The target is a beta/gamma crystallin 'Greek key' domain-containing protein from Actinopteri.

Target sequence: MSKMGRIVFYEDKNFQGCRYECDSDCTDFHSYLSHCNSIRVESGAWVVYERPNYMGYQYVLTRGEYPEYLRWMGLNDRLSSCKMIHFSCGTQYKMQLYEKDDFAGQAFEAAEDCPSVLEKYRWREVYSCKVLDGWWVFYEHPNYRGRQYFLEKGEYRKPGDWGAVSPTVQSFRRFTE

Starting minibinder sequence: MSEEEEEEEREDAEILARFFLVLIEMKKEGEYRNFTPEDVLEMFEDYAKRLKAQREERRREEQ

In silico complex, binder last:
């Protein structure tokens, strides 16, 4: 359990300045590192969040080096929380998307990446979702563009449950190890 | 336009110029290697929209 993932946040570009290291979920590291301009993901995969308590903009990072925040397509140098992604073997990616809150209305089942929700389902919005298996990323624009939201297995009764303020979802894809 | 707004535009223009160079570098490697020039342009335009939206959101929060 103790060595499944490691991520190191750095104050300055090119892995300079003060640093903060995590090997598990962290609800708030802002007081230790108020600016983050580079990251090393040494092991595991991570969701990093702009604000404490897994709030604000989200970015999904895999193993590698990110010498400046533009490398994770970040909008600024603020990151304050992070979660480790816990993969399992034998995953059969599947989720159900609903047109209304609380799993109401018409539903679609997805098992593959979707570059255009409008083209495939004739929807512009998703109000609730059940992730039956796998890990998924929602995007507000087609072709995996725009603000992104990470979803793991579970139930999401409204957009706020995946961190969104808008129901707009125009693409989504599986997140695989 | 206020002096503050002019500085933000200058900063954003610098960020965007820098982001374009990052996109070129990312296109040389990894999952972006097969992107067309149109794909890269779409990524650039999308990032620019998001950067502007963040500025507007921050201004509303300050009021």
């Amino acid at each position: 359990m103790s060595k499944m993932g490691r991520i190191v946040f750095y104050e300055d570009k090119n892995f300079q300045g003060c640093r903060y290291e995590c090997d598990s979920d962290c609800t708030d590291f802002h007081s230790y590192l108020s600016h983050c301009n580079s990251i090393r993901v040494e092991s595991g995969a991570w969701v990093v969040y702009e604000r404490p308590n897994y709030m604000g903009y989200q970015y999904v990072l895999t193993r590698g080096e990110y010498p400046e925040y533009l490398r994770w397509m970040g909008l600024n140098d603020r990151l304050s929380s992070c979660k480790m992604i816990h993969f399992s073997c034998g995953t059969q990616y599947k989720m159900q998307l609903y047109e209304k809150d609380d799993f109401a209305g018409q539903a679609f089942e997805a098992a593959e990446d979707c570059p255009s929700v409008l083209e495939k389902y004739r929807w512009r919005e998703v109000y609730s979702c059940k992730v039956l298996d796998g890990w998924w990323v929602f995007y507000e624009h087609p072709n995996y563009r725009g603000r992104q939201y990470f979803l793991e297995k579970g139930e999401y009764r409204k957009p706020g449950d995946w961190g969104a303020v808008s129901p707009t979802v125009q693409s989504f894809r599986r997140f695989t190890e | 336009m206020s002096e503050e707004e002019e500085e933000e535009e200058r900063e954003d223009a610098e960020i965007l110029a820098r982001f374009f160079l990052v996109l070129i570098e990312m296109k040389k490697e990894g999952e972006y290697r097969n992107f067309t020039p149109e794909d890269v342009l779409e990524m650039f335009e999308d990032y620019a929209k998001r950067l502007k939206a963040q500025r507007e959101e921050r201004r509303r929060e300050e009021q």

Every structure and every change in binding described here is a computed prediction, unconfirmed by measurement.

Is there any binding penalty from mutating the binder's V to D at position 22 and R to D at position 58? Yes, a large one is predicted. V22, in helix 1, rests against target L70 and R71, while R58, in helix 2, forms a salt bridge with target E50. The mutant has no reliable modelled pose. Burying a charge and facing one acid with another could each be responsible. The starting sequence remains the working design.

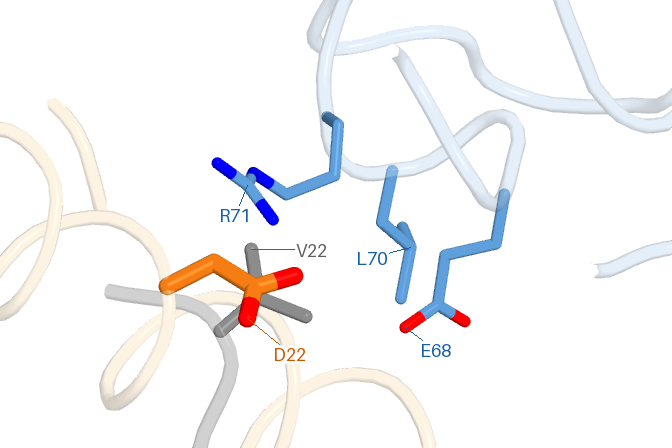
V to D at binder position 22 is shown near target E68, L70 and R71, with the old side chain gray, the new one orange and target residues blue. Each close-up shows one of several predicted models, with close polar atoms joined by dashes; the discussion ignores those that don't recur across predictions.

What happens to binding when the binder carries L to R at position 51? It probably deteriorates. L51, in helix 2, only grazes target L75, whereas the arginine hydrogen-bonds to that residue's backbone. Binder E29 also gains a salt bridge with target R71. These gains do not explain the decline, though a charge may sit poorly beside the greasy L75. L51 stays.

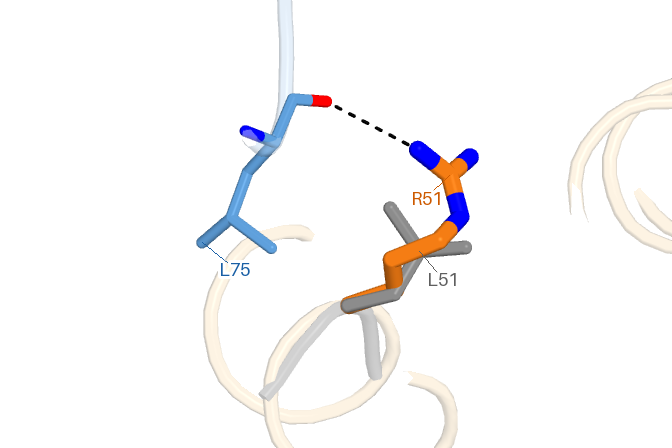
L to R at binder position 51, beside target L75.

Could I to M at position 15 boost affinity? No, it likely reduces it sharply. I15, in helix 1, lightly touches target Y69 and L70. Methionine settles against Y69 and the E29 salt bridge appears again, but binder Y47 loses its packing with target M73 and G74. The longer side chain may disturb that neighboring patch, so I15 stays.

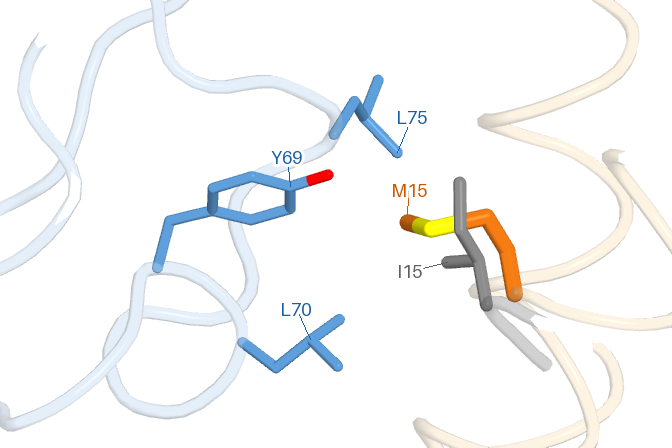
I to M at binder position 15, with target Y69, L70 and L75.

Does E to Q at position 57 carry a penalty? Yes, a penalty is predicted. The binder's glutamate, late in helix 2, hydrogen-bonds to the target's Y57, while glutamine makes no lasting contact. The two are similar in size, which suggests that the charged group is the better partner here. E57 stays.

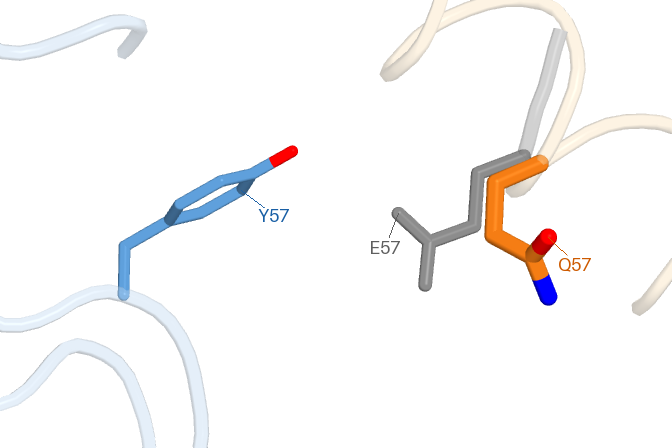
E to Q at binder position 57, beside the target's Y57.

How does binding respond to F to L at position 19 together with V to A at position 22? It probably deteriorates a great deal. Leucine keeps the phenylalanine's contacts with target L70 and M73, but alanine loses L70 and scarcely reaches R71. Binder Y32 leaves M73, while E29 pairs with R71. Shrinking both side chains plausibly leaves helix 1 underpacked, though their effects cannot be separated. Neither is kept.

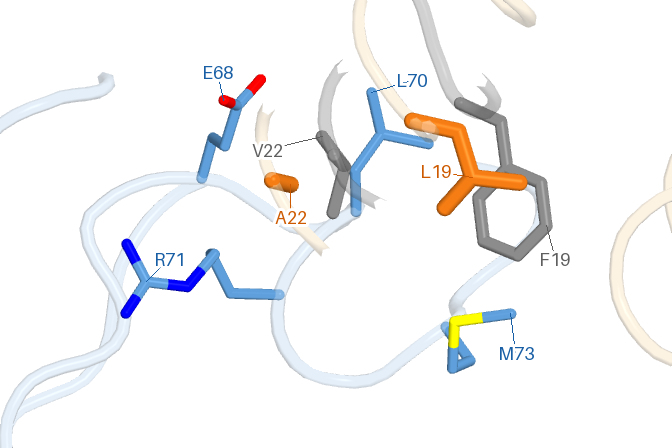
F to L at binder position 19 and V to A at position 22, with target E68, L70, R71 and M73.

Could E to Q at position 31 and D to Y at position 46 strengthen binding? No, they likely weaken it greatly, and no dependable pose emerges. E31, in the binder's loop, merely brushes target R173. D46, in helix 2, lies against target R145 and hydrogen-bonds to H141 and the G146 backbone. Putting a bulky ring in that polar spot is the likelier culprit, but this is an inference. Both are dropped.

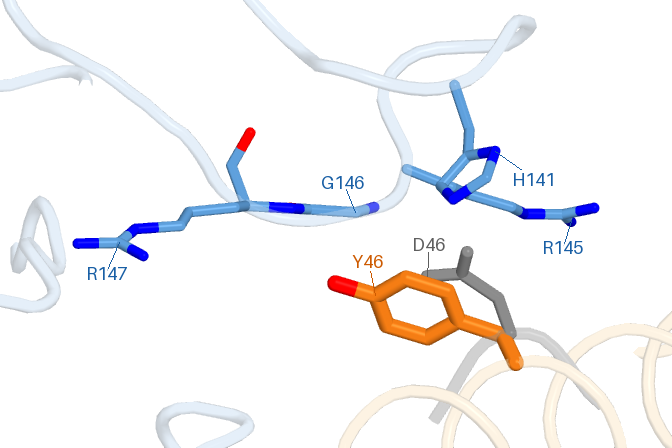
D to Y at binder position 46, with target H141, R145, G146 and R147.

Is there a cost to V to I at position 22? Yes, the predicted cost is severe. Valine fits against target L70 and R71, yet with just one more carbon the binder cannot be placed with confidence. Alongside the aspartate and alanine designs, this suggests a site needing a nonpolar side chain of closely matched size. V22 stays.

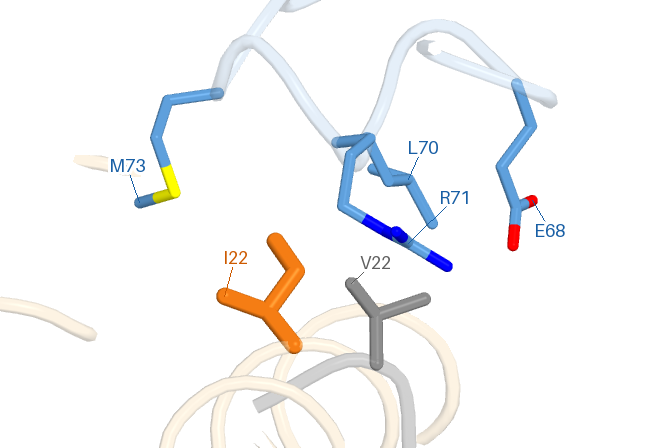
V to I at binder position 22, with target E68, L70, R71 and M73.

What happens with Y to I at position 47 and E to K at position 61? Binding probably falls steeply, leaving no trustworthy pose. Y47, in helix 2, covers target L70, M73, G74 and L75 and hydrogen-bonds to the G74 backbone. Isoleucine has neither its reach nor its hydroxyl. Lysine, meanwhile, would turn E61's salt bridge with target R51 into repulsion. Either could be responsible, and neither is kept.

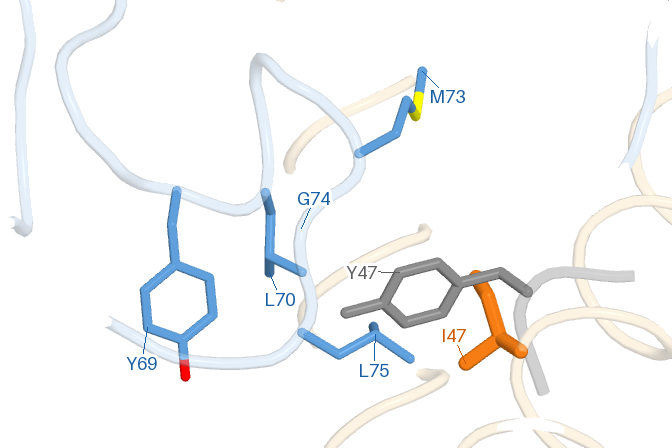
Y to I at binder position 47, with target Y69, L70, M73, G74 and L75.

Could E to R at position 6 and K to E at position 49 boost affinity? Yes, they likely do. Position 6, in helix 1, makes no stable target contact either way. Nor does K49 in helix 2, but its replacement forms a salt bridge with target R145. Binder E57 also pairs with target R147, and binder R50 bonds to the G146 backbone. Binder Y32, M43 and D46 lose contacts with target M73, R145 and H141, respectively. Offering an acid to this arginine-rich loop plausibly drives the gain, although the mutations are not tested separately. Both enter the working design.

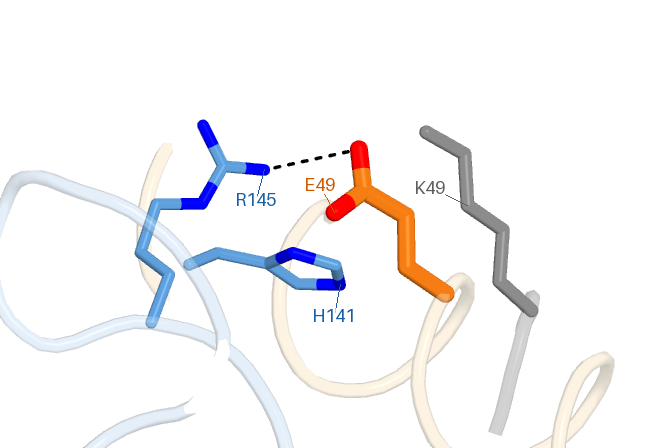
K to E at binder position 49, with target H141 and R145.

Any penalty from E to W at position 42 with M to L at position 43? Yes, binding is expected to weaken. In helix 2, E42 and M43 only skim target R145 and M73, respectively, and their replacements pack against those residues. Binder Q54 gains a hydrogen bond to target N76. However, binder R50 loses its bond to G146, and binder R58 nears the like-charged target R51. These shifts, or removing an acid near R145, may outweigh the added packing. The pair is dropped.

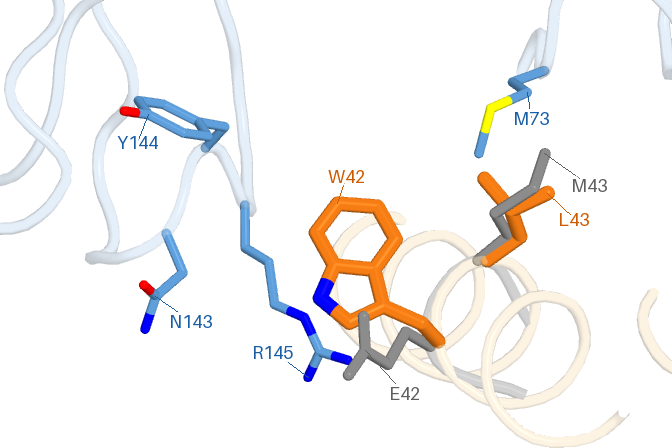
E to W at binder position 42 and M to L at position 43, with target M73, N143, Y144 and R145.

What does Q to Y at position 54 do to binding? It probably improves it. In the working design, this helix 2 glutamine lies against target Y57 and L75. Tyrosine keeps both contacts and adds packing and a hydrogen bond with target N76. Binder D46 and R50 now reach target M73, with R50 leaving L75, and V22 reaches target E68. A broad ring with a polar tip seems well suited to this mixed surface. Y54 joins the working design.

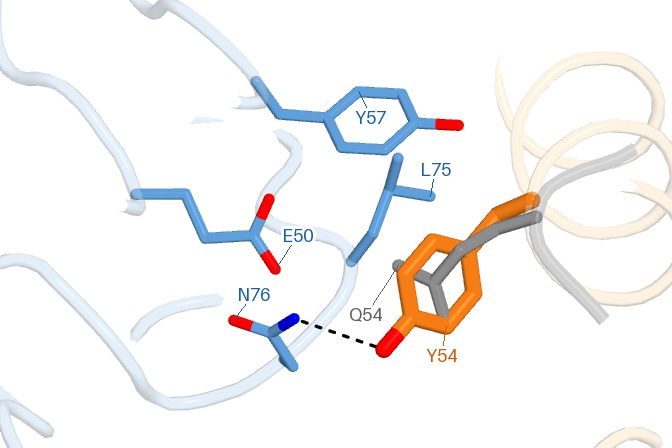
Q to Y at binder position 54, with target E50, Y57, L75 and N76.

Could E to P at position 3 and E to A at position 56 raise affinity? No, it likely stays level. Neither position, early in helix 1 or late in helix 2, engages the target before or after. Binder R58 approaches target R51 without evident cost. The working design is unchanged.

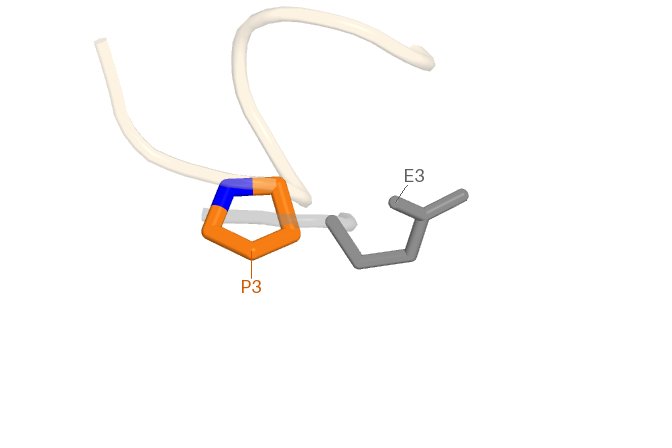
E to P at binder position 3, with no target residue close enough to draw.

Is binding penalized by I to Q at position 24 and Y to L at position 32? No penalty is predicted, and no bonus either. Neither the helix 1 position nor the loop position holds a lasting target contact in either design. Binder E45 loses a salt bridge with target R145, and Y47 loses packing with target G74, apparently harmlessly. The mutations are not kept.

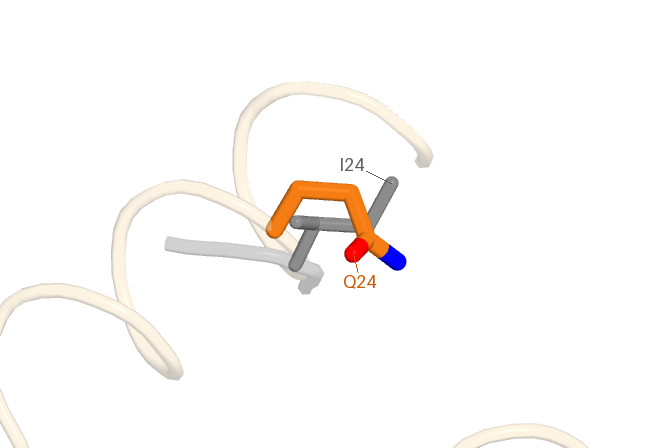
I to Q at binder position 24, with no target residue close enough to draw.

What happens when the binder carries M to L at position 43 alone? Binding probably stays level. Both side chains just graze target M73, while binder Y47 and R50 give up contacts with target G74 and M73, respectively. This points toward the tryptophan as the trouble in the earlier pair, although the working design has changed since then. M43 stays.

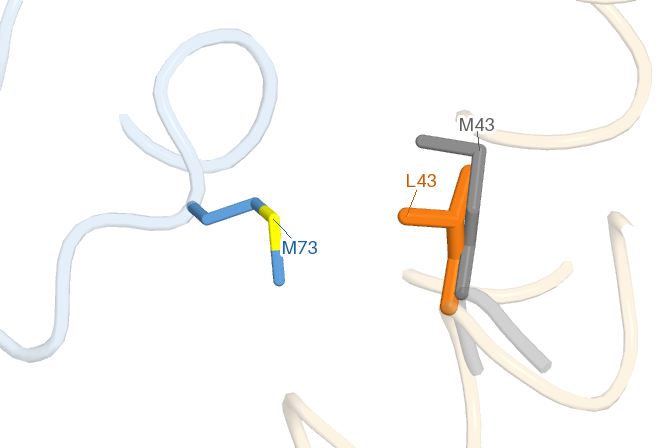
M to L at binder position 43, beside target M73.

Could F to Y at position 19 and L to W at position 51 tighten binding? No, it likely holds about even. Tyrosine keeps target L70 but loses M73, and tryptophan rests on target L75 as leucine now does. Binder I15 gains L70 and E49 bonds to target H141. D46 lets go of target R145 and G146, and Y47 of G74. The gains and losses may cancel, and neither mutation is kept.

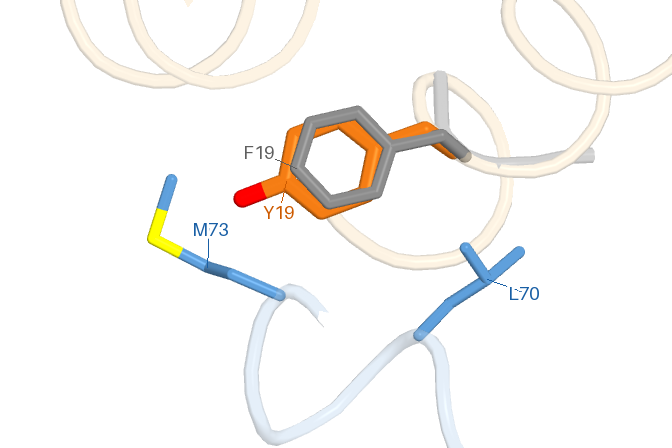
F to Y at binder position 19, with target L70 and M73.

Any penalty from D to N at position 46? Yes, the prediction is weaker binding. Asparagine still lies against target M73 and R145 but loses the hydrogen bond to the G146 backbone. Binder R50 loses its own bond there and its M73 contact, and Y47 slips off target G74, though E49 adds packing with R145. Since the previous design tolerates losing the D46 bond, the missing negative charge may matter more. D46 stays.

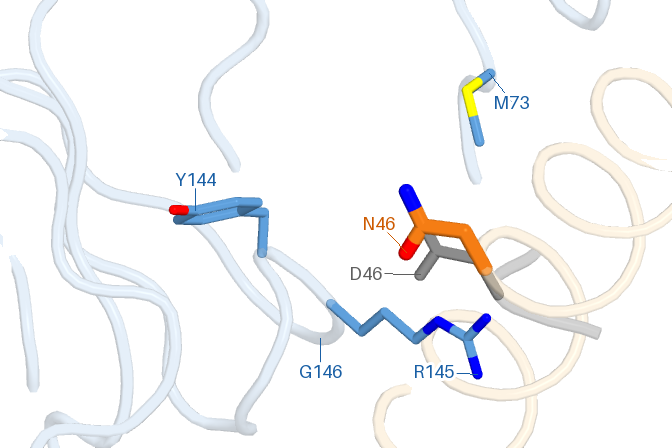
D to N at binder position 46, with target M73, Y144, R145 and G146.

The best design overall carries E to R at position 6, K to E at position 49 and Q to Y at position 54. It has a confidently modelled interface and is predicted to bind better than the start.

Final sequence: MSEEEREEEREDAEILARFFLVLIEMKKEGEYRNFTPEDVLEMFEDYAERLKAYREERRREEQ

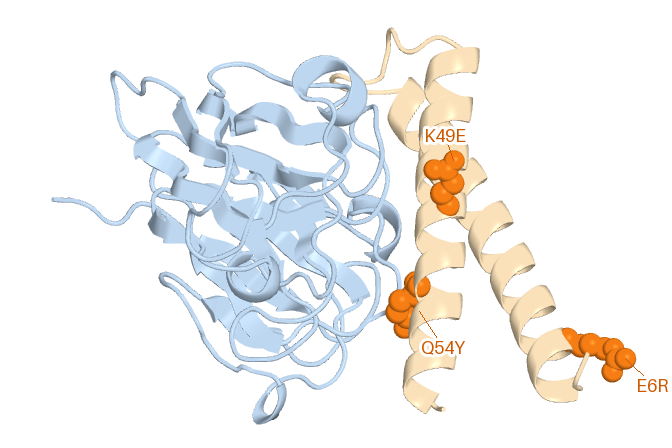
The final complex, with the target pale blue, the binder pale orange and side chains that differ from the start as orange spheres.

So what does this target want from a binder? The predictions favor close packing over target L70, R71, M73 and L75. The binder supplies it with valine at 22, an aromatic ring at 19, tyrosine at 47 and a nonpolar residue at 51, with isoleucine preferred to methionine at 15. They also favor tyrosine at 54, reaching target Y57, L75 and N76. Around this core they favor acids: binder D46 and E49 facing target R145, binder E57 facing target Y57 and R147, and, less certainly, binder E61 facing target R51. They argue against resizing or charging position 22, placing arginine at 51, or swapping the acids at 46 and 57 for amides.